Target, a DUF2513 domain-containing protein: MKINHEYLRNLLDAFESSEKPETNIEELELKGFKCDEDFVFHMRLLDDQGLICRIDGGQGFGIVYSNSDDEGYDWVLLPLRLTARGHDFIADLRQKEVWQTIKTGFKDEGLSTLMSVTKSLAEGFAKKKIKDLTGIDVS

Starting design, an 88-residue minibinder: GLSPEERRRLRREAFEAFAERVAELVPDAEPDRNNVGGYSLEFYGSSRGNPYFVLRYRDRRRRVSLRADMTPAERAAAILAAVDELAQ

Predicted complex (target, then binder):
Amino acid sequence: MKINHEYLRNLLDAFESSEKPETNIEELELKGFKCDEDFVFHMRLLDDQGLICRIDGGQGFGIVYSNSDDEGYDWVLLPLRLTARGHDFIADLRQKEVWQTIKTGFKDEGLSTLMSVTKSLAEGFAKKKIKDLTGIDVS
Amino acid sequence: GLSPEERRRLRREAFEAFAERVAELVPDAEPDRNNVGGYSLEFYGSSRGNPYFVLRYRDRRRRVSLRADMTPAERAAAILAAVDELAQ
Repeated sequence: MKINHEYLRNLLDAFESSEKPETNIEELELKGFKCDEDFVFHMRLLDDQGLICRIDGGQGFGIVYSNSDDEGYDWVLLPLRLTARGHDFIADLRQKEVWQTIKTGFKDEGLSTLMSVTKSLAEGFAKKKIKDLTGIDVS
Repeated sequence: GLSPEERRRLRREAFEAFAERVAELVPDAEPDRNNVGGYSLEFYGSSRGNPYFVLRYRDRRRRVSLRADMTPAERAAAILAAVDELAQ
């Protein structure tokens, strides 16, 4: 299964949009994220890269693997949040020029590469903005 | 399957029944989130079927599946029966 860039961005936005310092699988479902294969795949990637975590300090994000031979998932409602790294990533990724570059130019990269490229792009555009606004070159 | 709003209602109903029954068995019990008097009630969502609860007491457990087509009384009775089974 490949990363869906729009799905990943929209999922991170859903975490950030919480009115509380936490969210859970049910609140994400209310924002349009069914607990399906795409959800589990992308949530696993976010957890593996330390972009999300449990507020209570445990592991996982709430998926329970059943002994059932049927498709689908069971889950528990764990308190989840974006980490500082997660907040930085979505803040950089939502910038229009960064997002357009990622969406069009980095279609098949893994999440670790996307995170690195996103940060580099955001830094580059920030340096350009400083130069445009102040005349100071901070390269 | 059940909507997130229906699941929230089921969780509230199940916890109320659970807490009331445990209070009869352990009169001085203070609720602490999903724990009361050494008993616990944990909710599980499912994309395959009905949501369910796992009730625990010491090293024992009971699973209770709650369907939306049950009456509130039927759902409460299922929770109470599980608490009573764990208390034996």

The site has two parts. On the target's helical patch, Glu26, Glu29 and Leu30 meet Pro4, Arg7, Arg8 and Arg11 from the binder's first helix. A target loop running from Val64 to Leu77, rich in acidic and aromatic residues, meets binder residues 42 to 48 and Tyr52. All structures and effects on binding here are a model's best guesses, computed rather than measured.

## Candidate 1: S47G+R48S

Here S47G+R48S is examined, and binding is predicted to be essentially unaffected. Gly47 keeps the backbone hydrogen bond to target Tyr73 but gives up serine's additional bond there and its packing on Trp75. Ser48 only grazes the target loop, losing arginine's salt bridge to Asp74. These side-chain contacts appear dispensable, and the starting design remains the running best.

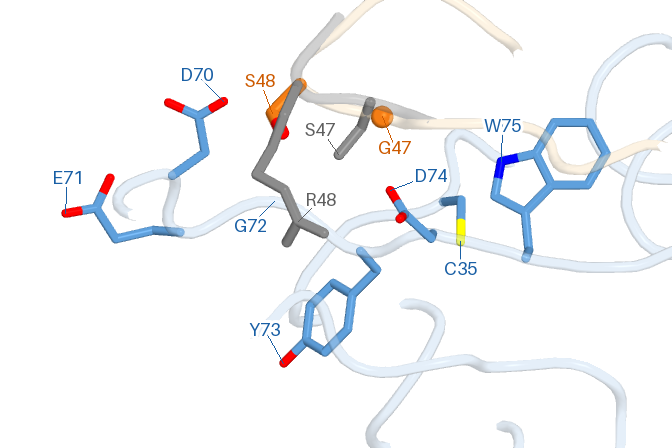
S47G+R48S by target residues Asp70 to Trp75, with old side chains gray, new ones orange and target residues blue. In every panel, a dashed line is a polar contact in that particular model; the text follows the consensus of the predictions, so the two can differ.

## Candidate 2: R11I+S46M

The R11I+S46M variant is predicted to bind far less avidly than the running best. Ile11 cannot replace arginine's salt bridge to target Glu26, and Met46 cannot replace serine's hydrogen bond to Asp74. The pose shifts: Met46 lies against target Trp75, while binder Tyr44 leaves Val64 and Val76. Removing polar partners from both acidic regions is plausibly costly, though the two effects cannot be separated.

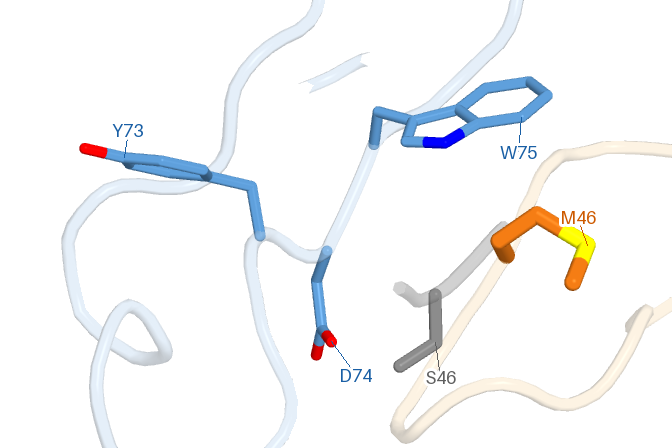
S46M beside target Tyr73, Asp74 and Trp75.

## Candidate 3: P4Y+R7Y

The binder with P4Y+R7Y is a much weaker predicted hit than the running best. Tyr4 retains proline's packing on target Glu26 and Leu30, but not Glu29. Tyr7 hardly reaches Glu26, where arginine formed salt bridges with both glutamates, and binder Arg8 loses its Glu26 bridge too. Bulky, neutral rings seem a poor match for this acidic surface.

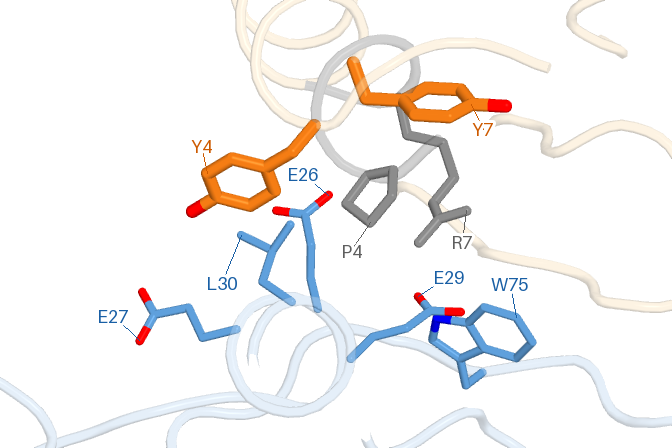
P4Y+R7Y facing target Glu26, Glu27, Glu29, Leu30 and Trp75.

## Candidate 4: E5I+S46V

Carrying E5I+S46V, the binder is expected to attach less firmly. Glu5 only brushed target Leu30, and Ile5 finds no lasting contact. Val46 trades serine's hydrogen bond to target Asp74 for packing and a backbone bond with Trp75, and binder Tyr44 again leaves Val64 and Val76. The resemblance to candidate 2 suggests that a hydrophobic residue at 46 changes how the binder's strand sits.

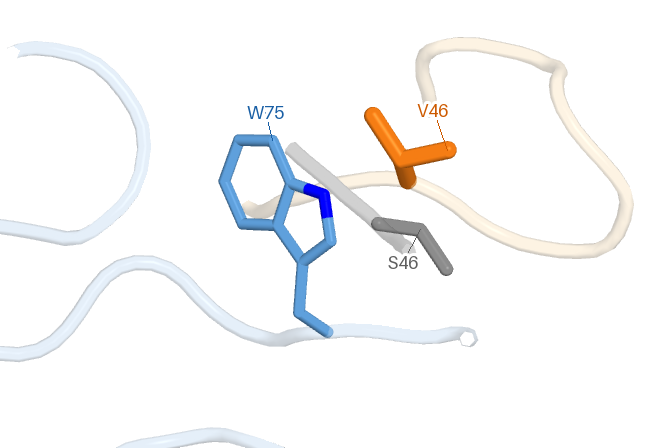
S46V near target Trp75, with the old binder laid onto the new pose.

## Candidate 5: R11H+R48N

R11H+R48N renders the binder neither more nor less potent in predicted binding. His11 hydrogen-bonds to target Glu26 in place of arginine's salt bridge. Asn48 gives up the Asp74 bridge and bonds to the backbone of target Glu71. Both positions remain polar and keep a partner, which may be why the lost charges cost so little. Neither edit is kept.

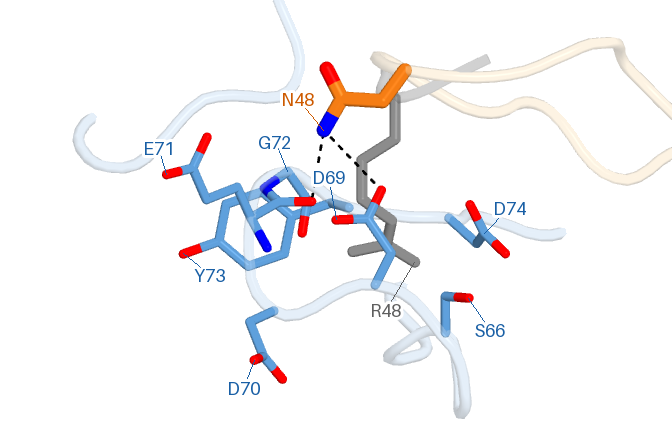
R48N beside target Ser66 and Asp69 to Asp74.

## Candidate 6: N34D+L55I

Here N34D+L55I is examined, and modelled binding is about unchanged. Neither position 34, in a binder loop, nor 55, in its second strand, holds a contact with the target before or after. Some contacts elsewhere shuffle, including the loss of binder Arg7's bridge to target Glu26, with no evident net effect. The starting design stays.

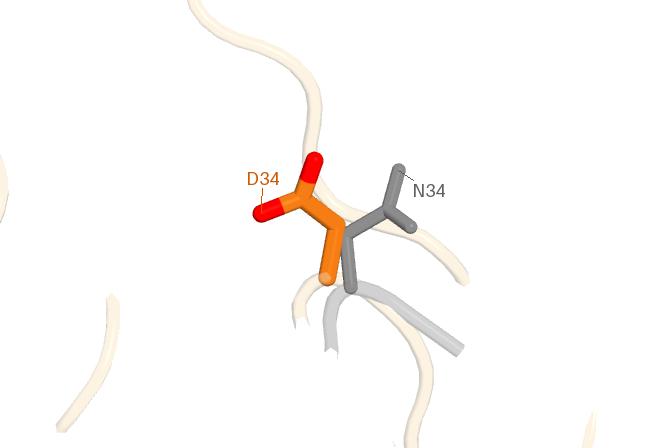
N34D, with no target residue close enough to draw.

## Candidate 7: P4K+R48F

The P4K+R48F variant is predicted to bind less avidly than the running best. Lys4 gains a salt bridge to target Glu27 and still touches Leu30, but binder Arg8 loses Glu26 and ends up near the like-charged target Lys20. Phe48 rests on target Glu71 and Gly72 without arginine's hydrogen bond or salt bridge. Either the charge repulsion or a nonpolar ring on an acidic loop could explain the drop.

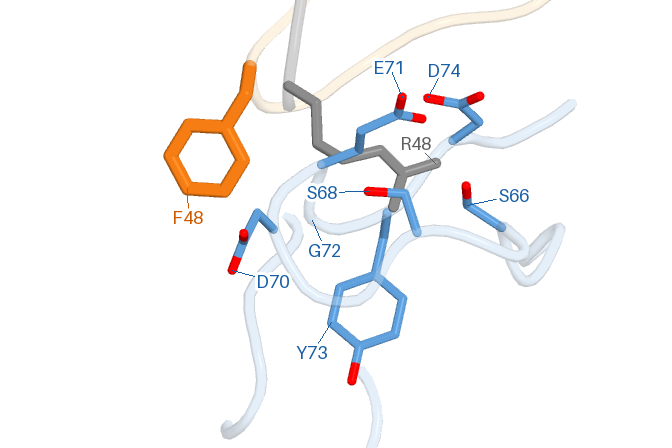
R48F against target Ser66, Ser68 and Asp70 to Asp74.

## Candidate 8: Y44L+Y52H

The binder with Y44L+Y52H is a far weaker predicted hit than the running best. Tyr44 covered target Val64 and Val76, while Tyr52 packed against and hydrogen-bonded to Asp74. The variant cannot be placed reliably on the target, so its new contacts are unknown. Presumably at least one of these tyrosines is an anchor that a shorter side chain cannot replace.

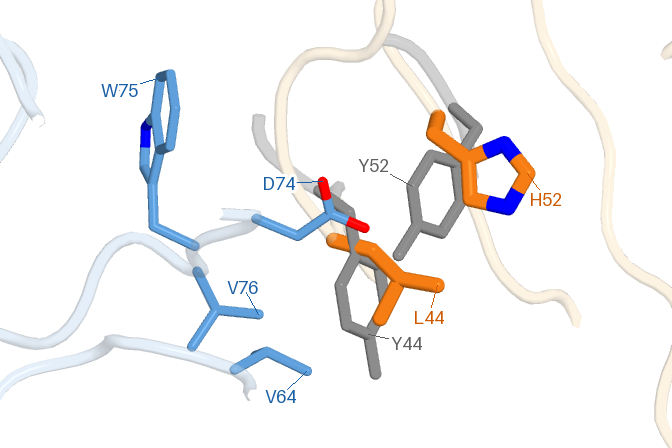
Y44L+Y52H laid onto the earlier design's pose, by target Val64, Asp74, Trp75 and Val76.

## Candidate 9: S47V+Y52R

Carrying S47V+Y52R, the binder is expected to attach much less firmly. Val47 keeps the backbone bond to target Tyr73 and touches Asp36, but lacks serine's hydroxyl. Arg52 replaces tyrosine's contacts with target Asp74 by a salt bridge, while binder Ser46 loses its bond to that aspartate. Since glycine was tolerated at 47, added bulk there or the missing ring at 52 is a likelier cause than the lost hydroxyl.

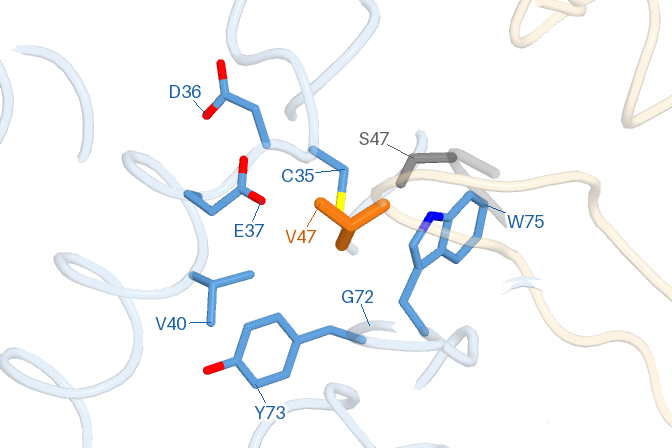
S47V among target Cys35, Asp36, Tyr73, Trp75 and their neighbors.

## Candidate 10: R8K+F43Y

R8K+F43Y renders the binder more potent in predicted binding, and it becomes the running best. Tyr43 keeps phenylalanine's packing on target Leu77, and now also packs against Glu26 and hydrogen-bonds to it. Lys8 bridges to target Glu27, where arginine used Glu26. One ring thus links both parts of the site, and the positive charges spread over more glutamates. Either change could account for the gain.

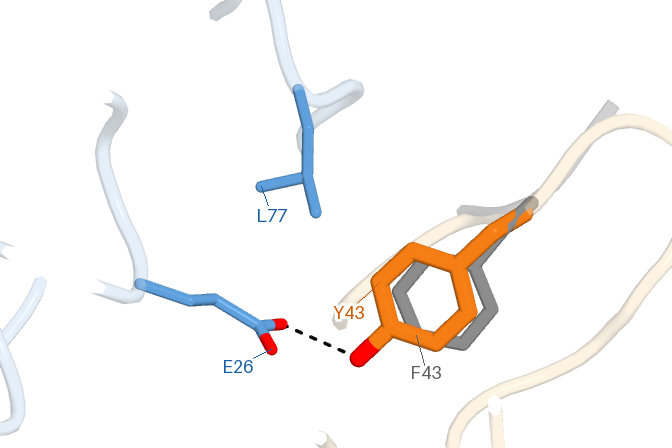
F43Y with target Glu26 and Leu77.

## Candidate 11: R7M

Here R7M is examined, and predicted binding is essentially unaffected. Met7 only skims target Glu26, giving up arginine's bridges to Glu26 and Glu29, and binder Tyr43 also loses hold of Glu26. The contacts do not explain why this costs so little, but this single edit suggests that charge at 7 is optional. Arg7 stays.

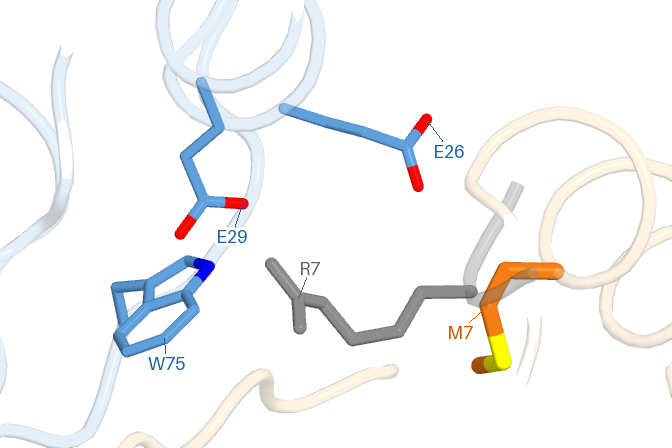
R7M near target Glu26, Glu29 and Trp75.

## Candidate 12: K8L+R48I

The K8L+R48I variant is expected to bind less avidly than the running best. Leu8 loses lysine's bridge to target Glu27 and just brushes Leu30. Ile48 lies on target Asp70 and Glu71 without arginine's polar bonds, and binder Arg11 loses its Glu26 bridge. Small polar residues were tolerated at 48, so any cost there may come from placing a hydrophobic group against carboxylates.

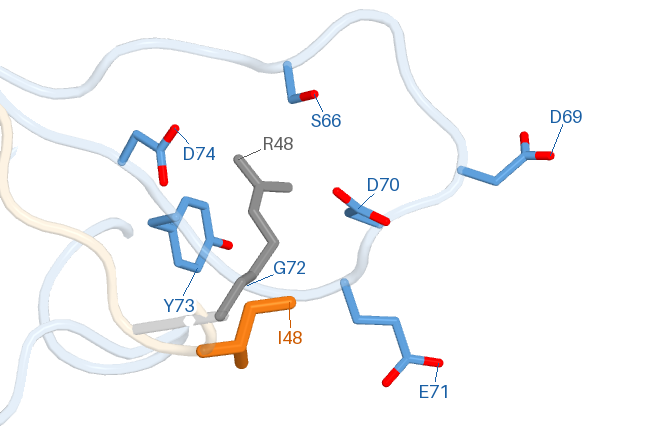
R48I beside target Ser66 and Asp69 to Asp74.

## Candidate 13: R7A+S47L

The binder with R7A+S47L is a much weaker predicted hit than the running best. Arg7 had bridged target Glu26 and Glu29, and Ser47 had fitted against Tyr73 and Trp75, but no trustworthy pose emerges for the variant. Given the results with Met7 and Val47, crowding by Leu47 is a reasonable suspect, although alanine may also be too short at 7.

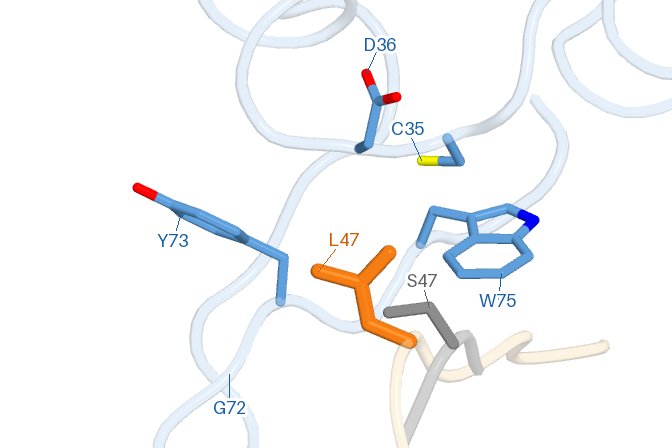
S47L near target Cys35, Asp36, Gly72, Tyr73 and Trp75.

## Candidate 14: E5I

Carrying E5I, the binder is expected to attach more firmly, making this the new running best. Both Glu5 and Ile5 pack on target Leu30, but isoleucine offers a hydrophobic surface and removes a negative charge near the target's glutamates. That apparently outweighs the loss of binder Lys8's bridge to Glu27. The result also points to S46V as the liability in candidate 4, although the background differed.

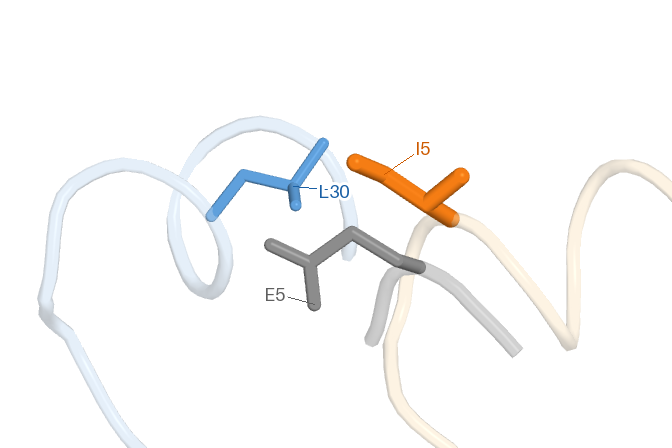
E5I beside target Leu30.

## Candidate 15: E42D+Y43H

E42D+Y43H renders the binder far less potent in predicted binding. Asp42 touches target Val76 as glutamate did. His43 stays on target Leu77 and makes a backbone bond to it, but loses tyrosine's contacts with Glu26, while binder Ile5 leaves Leu30. Phenylalanine also lacked those Glu26 contacts, so the smaller, more polar ring may itself be a problem. A cost from Asp42 cannot be excluded.

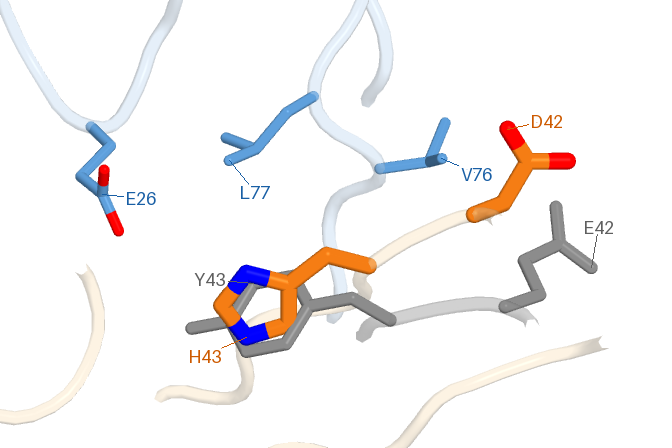
E42D+Y43H with target Glu26, Val76 and Leu77.

## Candidate 16: S46R+R48F

Here S46R+R48F is examined, and predicted binding is greatly diminished. Arg46 turns serine's hydrogen bond to target Asp74 into a salt bridge, while Phe48 loses arginine's bonds to Ser68 and Asp74 and touches only Glu71. Binder Tyr43 also lets go of target Glu26, and Arg7 loses its bridge there. Opposite charge at 46 does not rescue this pair, perhaps because that position needs a small side chain.

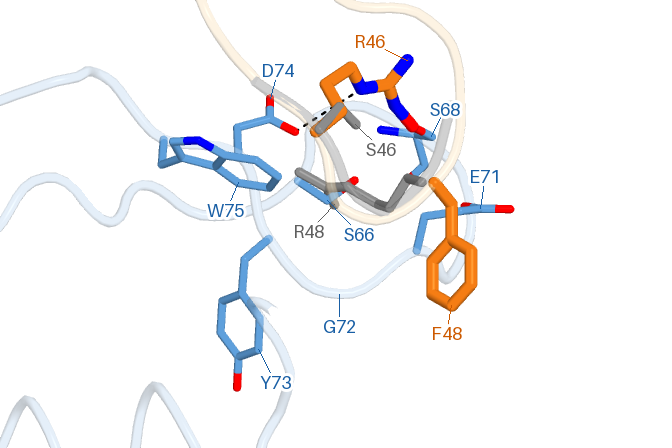
S46R+R48F beside target Ser66, Ser68 and Glu71 to Trp75.

## Candidate 17: L10A+S65D

The L10A+S65D variant is predicted to bind more avidly than the running best, and takes its place. Position 10, in the binder's first helix, and 65, in its third strand, have no persistent target contact before or after. The interface does not explain the gain, which may arise within the binder's own fold.

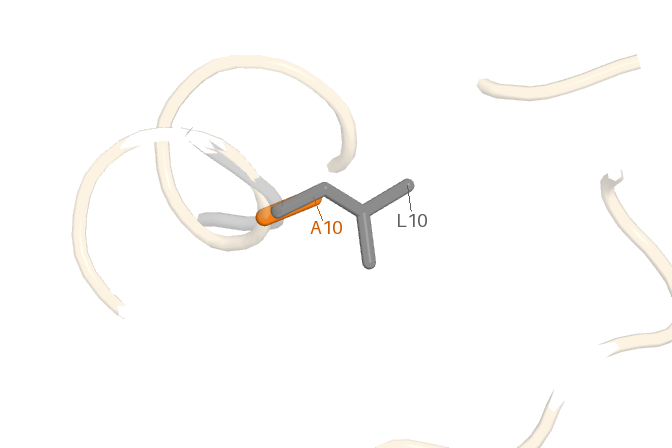
L10A, with no target residue near enough to draw.

## What this target wants

The overall best design carries E5I+R8K+L10A+F43Y+S65D: GLSPIERKRARREAFEAFAERVAELVPDAEPDRNNVGGYSLEYYGSSRGNPYFVLRYRDRRRRVDLRADMTPAERAAAILAAVDELAQ

Its interface is confidently modelled, and its predicted binding is far better than the starting design's.

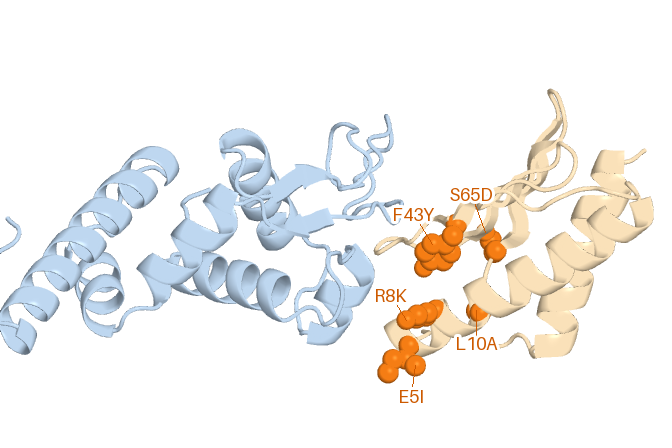
The final complex, with the target pale blue, the binder pale orange and side chains that differ from the start as orange spheres.

At the helical patch, the predictions favor a hydrophobic residue at binder position 5 against target Leu30, with Pro4 alongside. They favor a polar partner for target Glu26 at 11, where arginine or histidine serves, and tyrosine at 43, spanning Glu26 and Leu77. Arg7 bridges the target's glutamates, though methionine does about as well.

Along the target loop, they favor keeping binder Tyr44 over Val64 and Val76, Ser46 and Tyr52 on Asp74, and the backbone bonds from binder positions 45 and 47 to Trp75 and Tyr73. Position 47 appears to need something small, such as serine or glycine, and 48 something polar, though not necessarily charged.

The changes to avoid are larger side chains at 46 or 47, hydrophobic ones at 8, 11 or 48, and replacement of the interface tyrosines. These warnings come from paired edits, so individual blame is uncertain. Several variants gain a salt bridge and still fall in predicted binding, suggesting that fit against this acidic target matters more than added positive charge.